# Fitting an antibody to an acidic helical face of a MazG domain

A helical surface crowded with carboxylates is an awkward thing to bind. Its nonpolar side chains offer somewhere to pack, but covering them can strip water from the acids next door. That was the problem posed by this site on a Veillonella protein containing a putative NTP pyrophosphohydrolase MazG catalytic core domain.

Target: MKRKVELMQLLEKLRTHASEVTKTEGFVPAEIAYTIWDSLVELDDDVELKLSDEECNMMTLVISLAAALENACQLMGAGYEKYAVSVLALSYQLTDALSDFYDLLQ

Starting antibody Fv: VH: QVQLVQSGAEVKKPGASVKVSCKASGYTFTRDHMHWVRQAPGQGLEWMGRIEPLIDYIKYAPRLQDRVTMTRDTSTSTVYMELSSLRSEDTAVYYCARMDGIQRERPPSEAYWGQGTTVTVSS VL: DVVMTQSPLSLPVTLGQPASISCKSSQSLLTRQGDTMLNWFQQRPGQSPRRLIYKVSNRDSGVPDRFSGSGSGTDFTLKISRVEAEDVGVYYCMQDLGGLHTFGQGTRLEIK

Predicted structure:
């Protein structure tokens, strides 16, 4: 229970930061995607965090979208310009998934 | 060159507070966690907590959570640790340490420690 | 809270001989991703600590190959195949599970 409150607070911070950077830059940059991934993977390792199957699925989805987004950003930066479309799409999917996960924990 | 430079030694009376700073340079400040670890004279290491500077996400050691506050200033790449209601047993060397939390990197970035800040609490 | 217990707390060793330090956690350090979050640190006299080993058995950059780590679940070991004079110091295990860290008590290694 205490750990779910911590997860909700973390998700609120992540969602807010992603939303703000999307408004100013138009997408979620690699640094933010990495931070989302890193913070959630770390909390997912917390043995005292007890999640339902649906909550675990949402956690896994957000972690996977964050990783994919960071990879797409790196490929775009390496000259594979077509991944700019992927970066944009994954930014929206990640932001939506963050909000859905937060709402699920209510 | 990674550098973690801490503020100077402090002498405090019981009941006071102390705030130690740690200025980071030579890497992207917001990418890695910053930890605080203390060591009382002749004793082992005690983890106090850590901050993720990009989103200001903090975890405190449960034993200290009521007395410790960690903050950061991204414009100066500086982390602060404040310990309140000081007691004589809080006399220690206080270290900041960068530890790479990146699980995708192999090998991770090398851990790096500040020079330490001696805090002496005496009546 | 995860408790980390080291043994021995004091370890006198003859120069050139092997040394072994045990670390035991109060619960498994295995993550869902399959990593085991156990690290080893060295603190030489008068110096800040440095990381030697991460995730049980991976040597950090610049750490000599005479240092090795092993273990699983709750039982872990740091070995030094041949102790050198510069190995004098205190060795700590540390768990890194869920972002909450706990050090062991430390093992003081001395040349006898």
């Amino acid at each position: 229970m205490k750990r779910k409150v911590e997860l909700m607070q973390l998700l609120e911070k992540l969602r807010t930061h992603a939303s703000e950077v999307t408004k100013t830059e138009g997408f979620v940059p690699a640094e933010i995607a990495y931070t989302i991934w890193d913070s959630l993977v770390e909390l997912d390792d917390d043995v005292e965090l007890k999640l339902s199957d649906e909550e675990c699925n949402m956690m896994t989805l957000v972690i996977s979208l964050a990783a994919a987004l960071e990879n797409a950003c790196q490929l775009m930066g390496a000259g594979y310009e077509k991944y700019a479309v992927s970066v944009l799409a994954l930014s929206y999917q990640l932001t939506d998934a963050l909000s859905d996960f937060y709402d699920l924990l209510q | 060159q990674v550098q973690l430079v801490q503020s100077g030694a402090e002498v405090k009376k019981p009941g006071a507070s102390v705030k130690v700073s740690c200025k980071a340079s030579g890497y992207t400040f917001t990418r890695d966690h910053m930890h605080w670890v203390r060591q009382a004279p002749g004793q082992g290491l005690e983890w106090m907590g850590r901050i993720e500077p990009l989103i200001d996400y903090i975890k405190y050691a449960p034993r200290l959570q009521d007395r410790v506050t960690m903050t950061r200033d991204t414009s100066t790449s500086t982390v602060y640790m404040e310990l309140s209601s000081l007691r004589s047993e809080d006399t220690a060397v206080y270290y900041c340490a960068r530890m790479d939390g990146i699980q995708r990197e192999r090998p991770p970035s090398e851990a790096y420690w500040g020079q330490g800040t001696t805090v002496t609490v005496s009546s | 809270d995860v408790v980390m217990t080291q043994s021995p707390l004091s370890l006198p060793v003859t120069l050139g001989q092997p040394a072994s330090i045990s670390c035991k956690s109060s619960q498994s350090l295995l993550t869902r991703q399959g990593d085991t979050m156990l690290n080893w640190f060295q603190q030489r006299p008068g110096q800040s600590p440095r990381r030697l080993i991460y995730k049980v058995s991976n040597r950090d950059s610049g750490v000599p190959d005479r240092f090795s780590g092993s273990g699983s679940g709750t039982d872990f070991t740091l070995k030094i195949s041949r102790v050198e004079a510069e190995d004098v110091g205190v060795y700590y295990c540390m768990q890194d599970l869920g972002g909450l860290h706990t050090f062991g008590q430390g093992t003081r290694l001395e040349i006898k």

All structures and binding outcomes here were computed, and none was measured. H: and L: mark the binder's heavy and light chains, and residues without a prefix belong to the target. Numbering is sequential along each chain. Each design was built on the running best, initially the starting Fv, and its mutations were dropped unless stated otherwise.

## Design 1: L to I at position H:54

The variant with L to I at position H:54 was predicted to bind about as well as the start. In CDR-H2, leucine lay against E31, I32 and T35. Isoleucine kept those neighbours and added H17, suggesting that either branching pattern fitted.

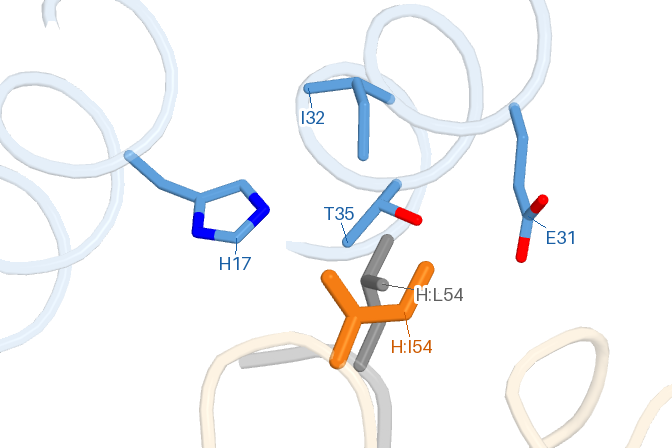
L to I at position H:54 beside H17, E31, I32 and T35, with the old side chain gray, the new one orange and target residues blue. Dashes in these pictures mark polar contacts in a single prediction; the text goes by what most predictions agree on, which may be fewer bonds.

## Design 2: G to P at position L:98, G to S at position L:99

Next came G to P at position L:98 with G to S at position L:99, giving a looser predicted binder. Both CDR-L3 glycines had only grazed the target. Proline pressed against E42 and D45, while serine brushed R3 and D46. The loop may have needed glycine's flexibility, though neither mutation was tested alone.

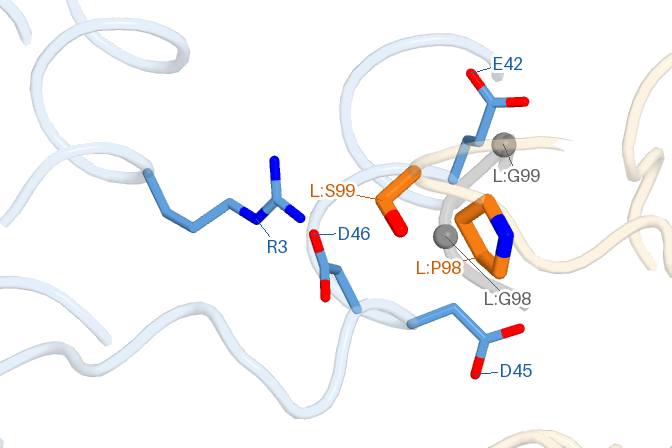
G to P at position L:98 and G to S at position L:99, with R3, E42, D45 and D46.

## Design 3: I to Y at position H:55, G to L at position L:98

The predicted effect of I to Y at position H:55 with G to L at position L:98 was much weaker binding. H:I55 had nestled against L14, H17 and T35. The variant could not be placed reliably on the target, so crowding by the larger side chains was only a guess.

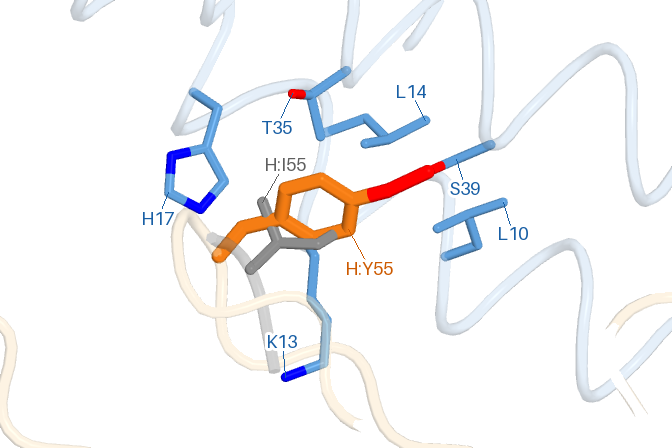
I to Y at position H:55, with L14, H17 and T35.

## Design 4: L to I at position H:54, L to H at position L:100

With L to I at position H:54 and L to H at position L:100, modelled target engagement was comparable to the running best. Isoleucine rested on H17 and T35 this time. In CDR-L3, leucine had skimmed R3, and histidine only skimmed R3, E6 and D46, apparently too lightly to matter.

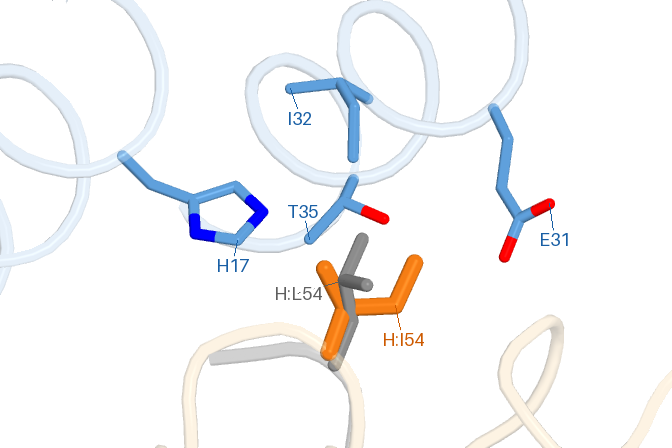
L to I at position H:54, with H17, E31, I32 and T35.

## Design 5: I to T at position H:55, G to E at position L:99

When I to T at position H:55 and G to E at position L:99 were applied, predicted binding fell sharply. No dependable bound structure emerged. Threonine would offer L14 less nonpolar surface, and glutamate would put negative charge near E42, so either could have been responsible.

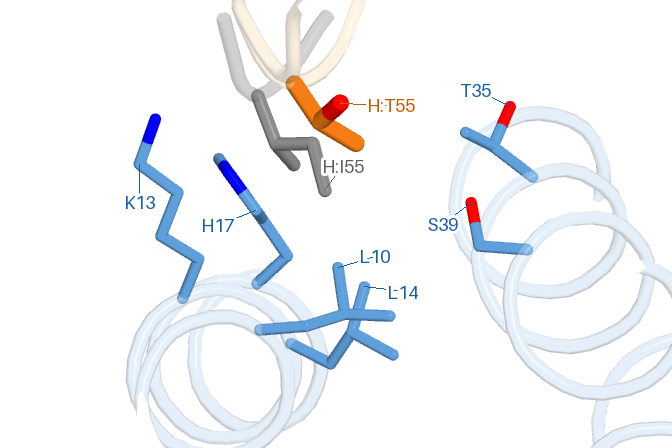
I to T at position H:55, with L14, H17 and T35.

## Design 6: G to R at position H:101, I to Y at position H:102

Introducing G to R at position H:101 and I to Y at position H:102 improved predicted binding. Neither CDR-H3 position had held a steady contact. Arginine now lay against E42 and formed a salt bridge with D45, while tyrosine grazed Y34, W37 and D38. Elsewhere, H:Y57 gained a hydrogen bond to E6 and contact with S39. Charge pairing plausibly helped, but the mutations were not separated. Both were carried forward.

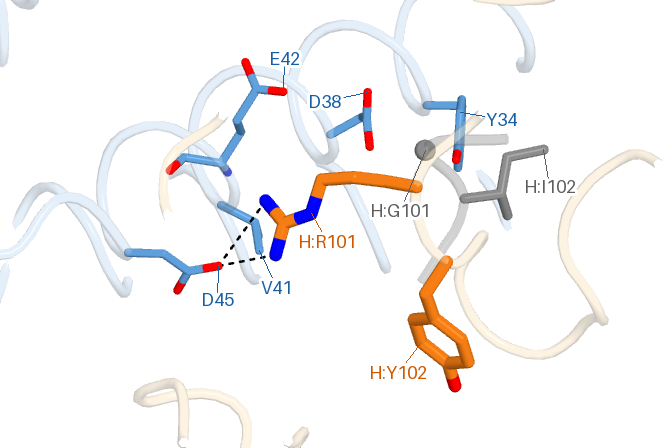
G to R at position H:101 and I to Y at position H:102, with Y34, D38, E42 and D45.

## Design 7: L to M at position H:54, Y to A at position H:102

The variant with L to M at position H:54 and Y to A at position H:102 was expected to bind about as well as the running best. Methionine kept leucine's contacts and reached H17, while alanine gave up tyrosine's faint ones. The ring seemed to contribute little at this stage, unless methionine offset its loss.

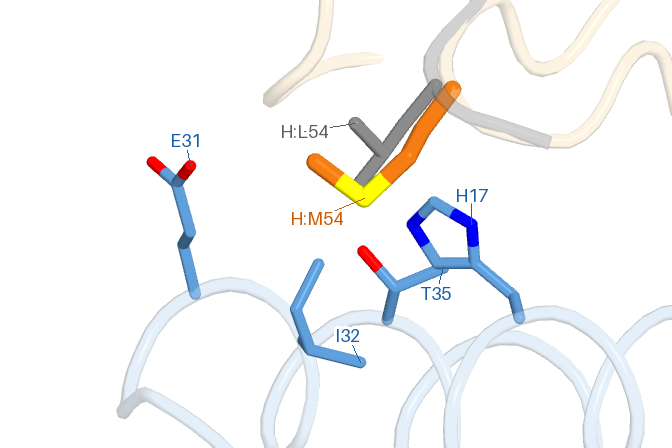
L to M at position H:54, with H17, E31, I32 and T35.

## Design 8: I to L at position H:55, Y to F at position H:57, L to F at position L:97

Here I to L at position H:55, Y to F at position H:57 and L to F at position L:97 gave a looser modelled binder. H:L55 kept isoleucine's partners, and H:F57 still met L10 but lost S39 and the hydrogen bond to E6. L:F97 leaned on D45, which leucine had only brushed. The missing tyrosine hydroxyl was a reasonable suspect, although CDR-H1 also lost hydrogen bonds to E31 and D38.

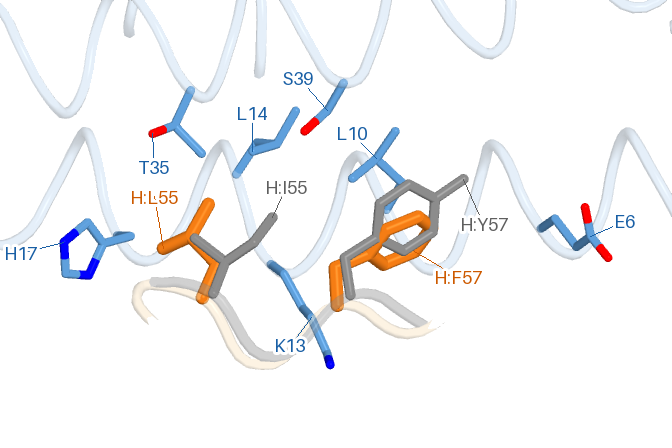
I to L at position H:55 and Y to F at position H:57, with E6, L10, L14, H17, T35 and S39.

## Design 9: Q to Y at position H:103, R to M at position H:104

The computed effect of Q to Y at position H:103 with R to M at position H:104 was neither stronger nor weaker binding. Tyrosine exchanged glutamine's Y34 contact for W37, V41 and a hydrogen bond to D45. Methionine lay against Y34 and W37, giving up arginine's A67 contact, E70 salt bridge and N71 hydrogen bond. Gains and losses in CDR-H3 may have cancelled.

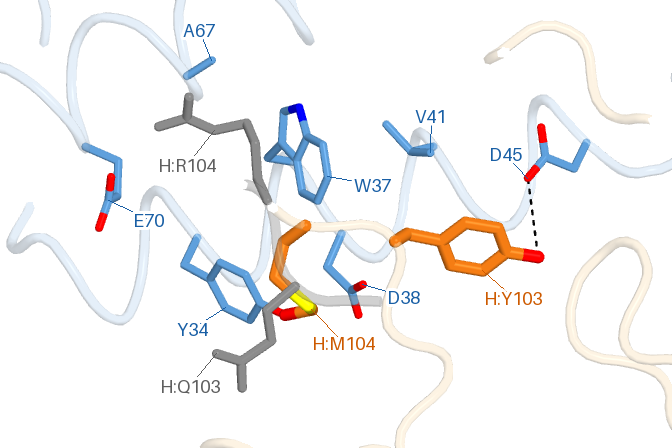
Q to Y at position H:103 and R to M at position H:104, with Y34, W37, V41, D45 and E70.

## Design 10: R to G at position H:104, A to N at position H:111, Q to R at position L:33

With R to G at position H:104, A to N at position H:111 and Q to R at position L:33, predicted engagement matched the running best. Glycine lost all of arginine's contacts, and H:111 had no steady ones either way. In CDR-L1, L:R33 kept the V41 contact and added a salt bridge to D44. Either that compensated, or H:R104 mattered less than its contacts implied.

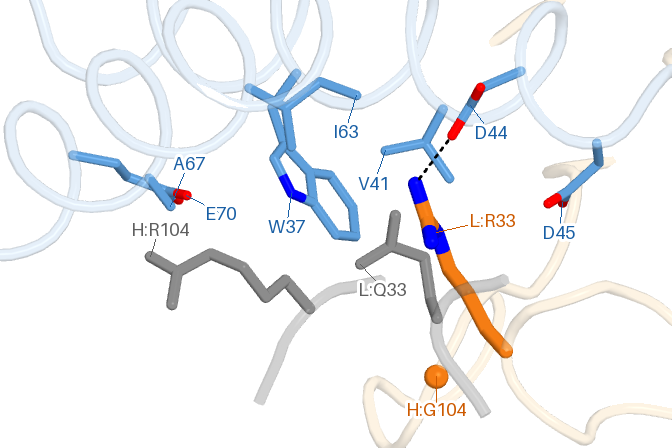
R to G at position H:104 and Q to R at position L:33, with W37, V41, D44, A67 and E70.

## Design 11: G to E at position L:98

When G to E at position L:98 was applied, predicted binding went down. Where glycine had made glancing contact, glutamate pressed against D45 and D46 and hydrogen-bonded to the V47 backbone. Its carboxylate sat close to that of D46, and repulsion probably outweighed the added contact.

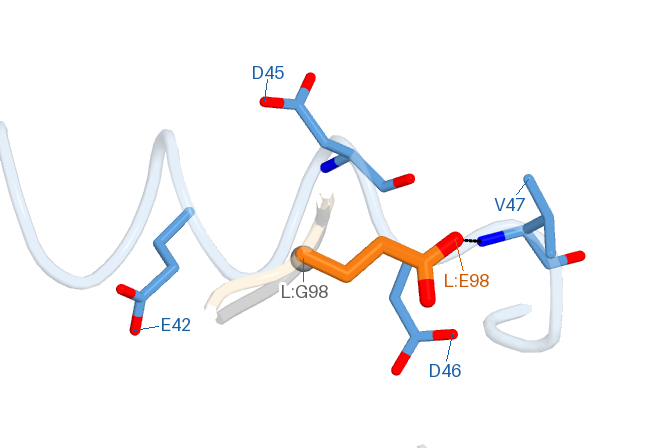
G to E at position L:98, with E42, D45, D46 and V47.

## Design 12: R to L at position H:101, Y to F at position H:102

Introducing R to L at position H:101 and Y to F at position H:102 brought a decline in computed binding. Leucine lost the E42 contact and D45 salt bridge, and phenylalanine only grazed D38. Since alanine had been tolerated at H:102, the likelier cause was leucine, which kept bulk in the loop without engaging the target.

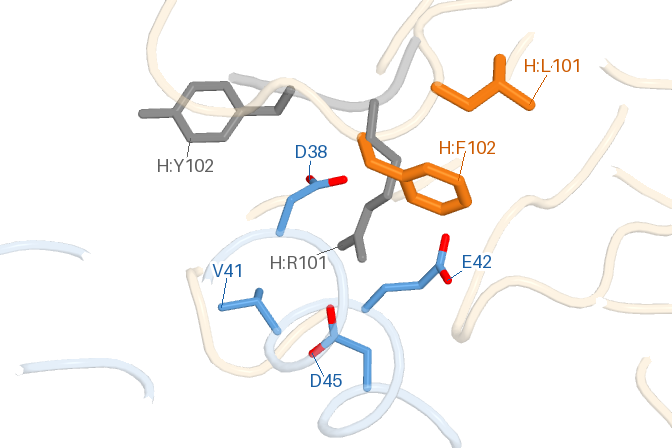
R to L at position H:101 and Y to F at position H:102, with D38, V41, E42 and D45.

## Design 13: L to T at position H:54, I to A at position H:55

The variant with L to T at position H:54 and I to A at position H:55 was predicted to bind far worse. Neither smaller residue held contact with the patch formed by L14, H17, E31, I32 and T35. This suggested that the aliphatic pair served as an anchor.

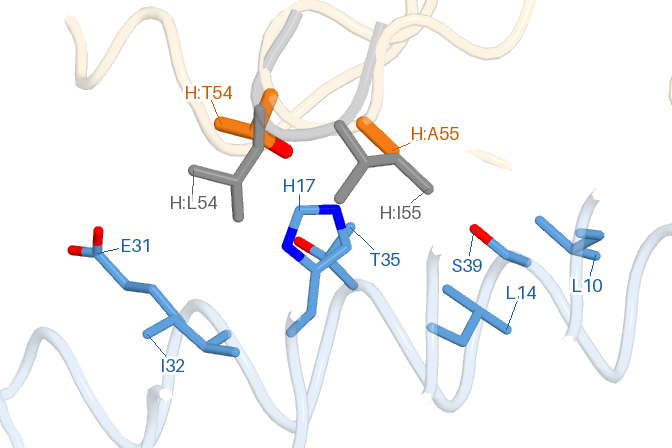
L to T at position H:54 and I to A at position H:55, with L14, H17, E31, I32 and T35.

## Design 14: R to Y at position H:50, G to F at position L:98

Pairing R to Y at position H:50 with G to F at position L:98 gave a far looser predicted binder. In CDR-H2, the salt bridge to E42 gave way to a hydrogen bond and packing, while phenylalanine covered D45 and D46. Losing a countercharge and shielding acids from water could both have been costly.

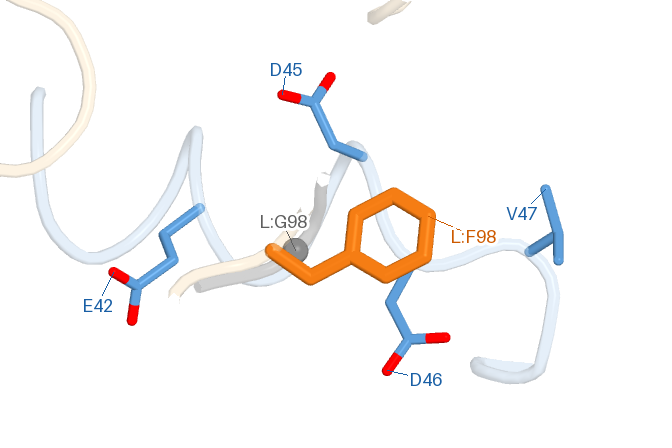
G to F at position L:98, with E42, D45, D46 and V47.

## Design 15: E to R at position H:105, A to V at position H:111, R to K at position L:32

The expected effect of E to R at position H:105, A to V at position H:111 and R to K at position L:32 was stronger binding. In CDR-H3, glutamate had scarcely reached N71, whereas arginine formed a salt bridge with E70. L:K32 preserved the D44 salt bridge and added backbone-mediated hydrogen bonds with D44 and D45. H:V111 made no steady contact. Meanwhile, H:R101 shifted to E31 and Y34. The charge reversal seemed well suited to an acidic target, but its share was not isolated. All three mutations were carried forward.

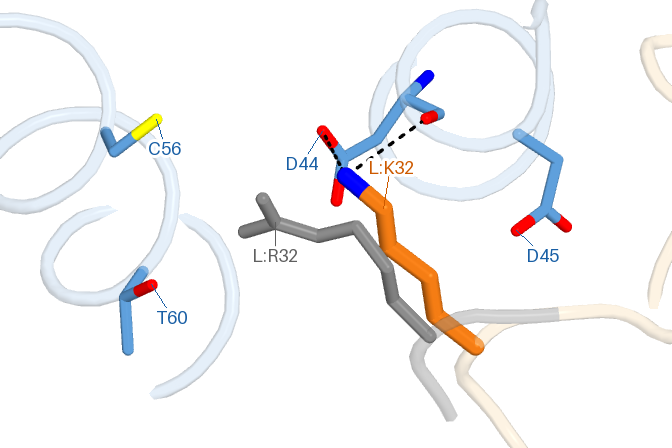
R to K at position L:32, with D44, D45, C56 and T60.

## Design 16: D to W at position H:56, G to K at position L:99

With D to W at position H:56 and G to K at position L:99, modelled engagement was greatly reduced. Tryptophan kept the backbone hydrogen bond from CDR-H2 to K13. Glycine had just brushed E42, but lysine ran up against the positive R3. Local repulsion was a plausible cause, though tryptophan's bulk could not be excluded.

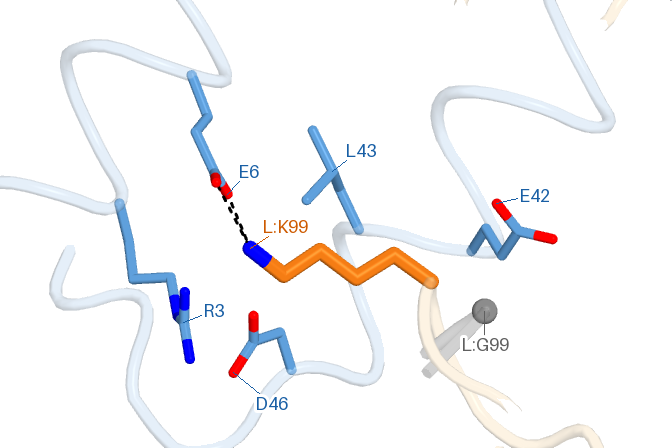
G to K at position L:99, with R3, E6, E42 and D46.

## Design 17: R to G at position H:101

When R to G at position H:101 was applied, restoring the starting residue, predicted binding went up. Arginine had been engaging E31, Y34 and T35, and glycine only skimmed Y34 and D38. However, H:R105 left E70 to take over the E31 salt bridge, and H:Q103 settled against D38. With another arginine available, glycine may have let the loop fit the helix more closely. The mutation was kept.

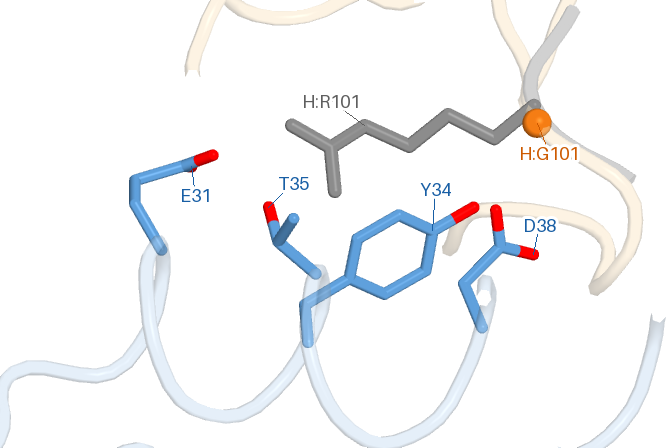
R to G at position H:101, with E31, Y34, T35 and D38.

## The final design and what the target wanted

Design 17 was the overall best, with far better predicted binding than the start and a confidently modelled interface. It carried I to Y at position H:102, E to R at position H:105, A to V at position H:111 and R to K at position L:32.

Final Fv: VH: QVQLVQSGAEVKKPGASVKVSCKASGYTFTRDHMHWVRQAPGQGLEWMGRIEPLIDYIKYAPRLQDRVTMTRDTSTSTVYMELSSLRSEDTAVYYCARMDGYQRRRPPSEVYWGQGTTVTVSS VL: DVVMTQSPLSLPVTLGQPASISCKSSQSLLTKQGDTMLNWFQQRPGQSPRRLIYKVSNRDSGVPDRFSGSGSGTDFTLKISRVEAEDVGVYYCMQDLGGLHTFGQGTRLEIK

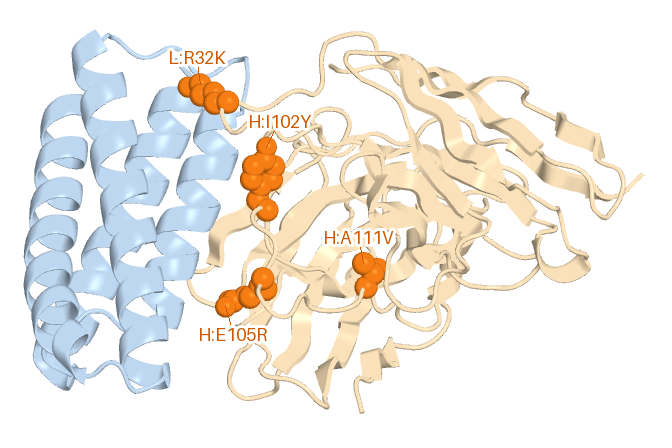
The whole final complex, with the target pale blue, the binder pale orange and side chains that differ from the start as orange spheres.

The predictions favored a nonpolar CDR-H2 anchor against L14, H17, I32 and T35, with leucine, isoleucine or methionine at H:54 and isoleucine at H:55. Beside it, H:Y57 offered a ring to L10 and a hydrogen bond to E6.

They also favored positive charges placed against particular acids: H:R50 with E42, H:K59 with E6, H:R105 with E31 and L:K32 with D44. In the final CDR-H3, glycine was preferred over arginine at H:101, while H:Y102 lay along V41, E42 and D45, and H:Q103 along W37, D38 and V41.

They disfavored designs that shrank the anchor, put tyrosine at H:55, or removed the H:Y57 hydroxyl or the H:R50 charge, although all of these involved combined mutations. Every design that replaced glycine at L:98 or L:99 fared worse, so the predictions favored leaving both alone and especially avoiding an acid beside D46 or a base beside R3.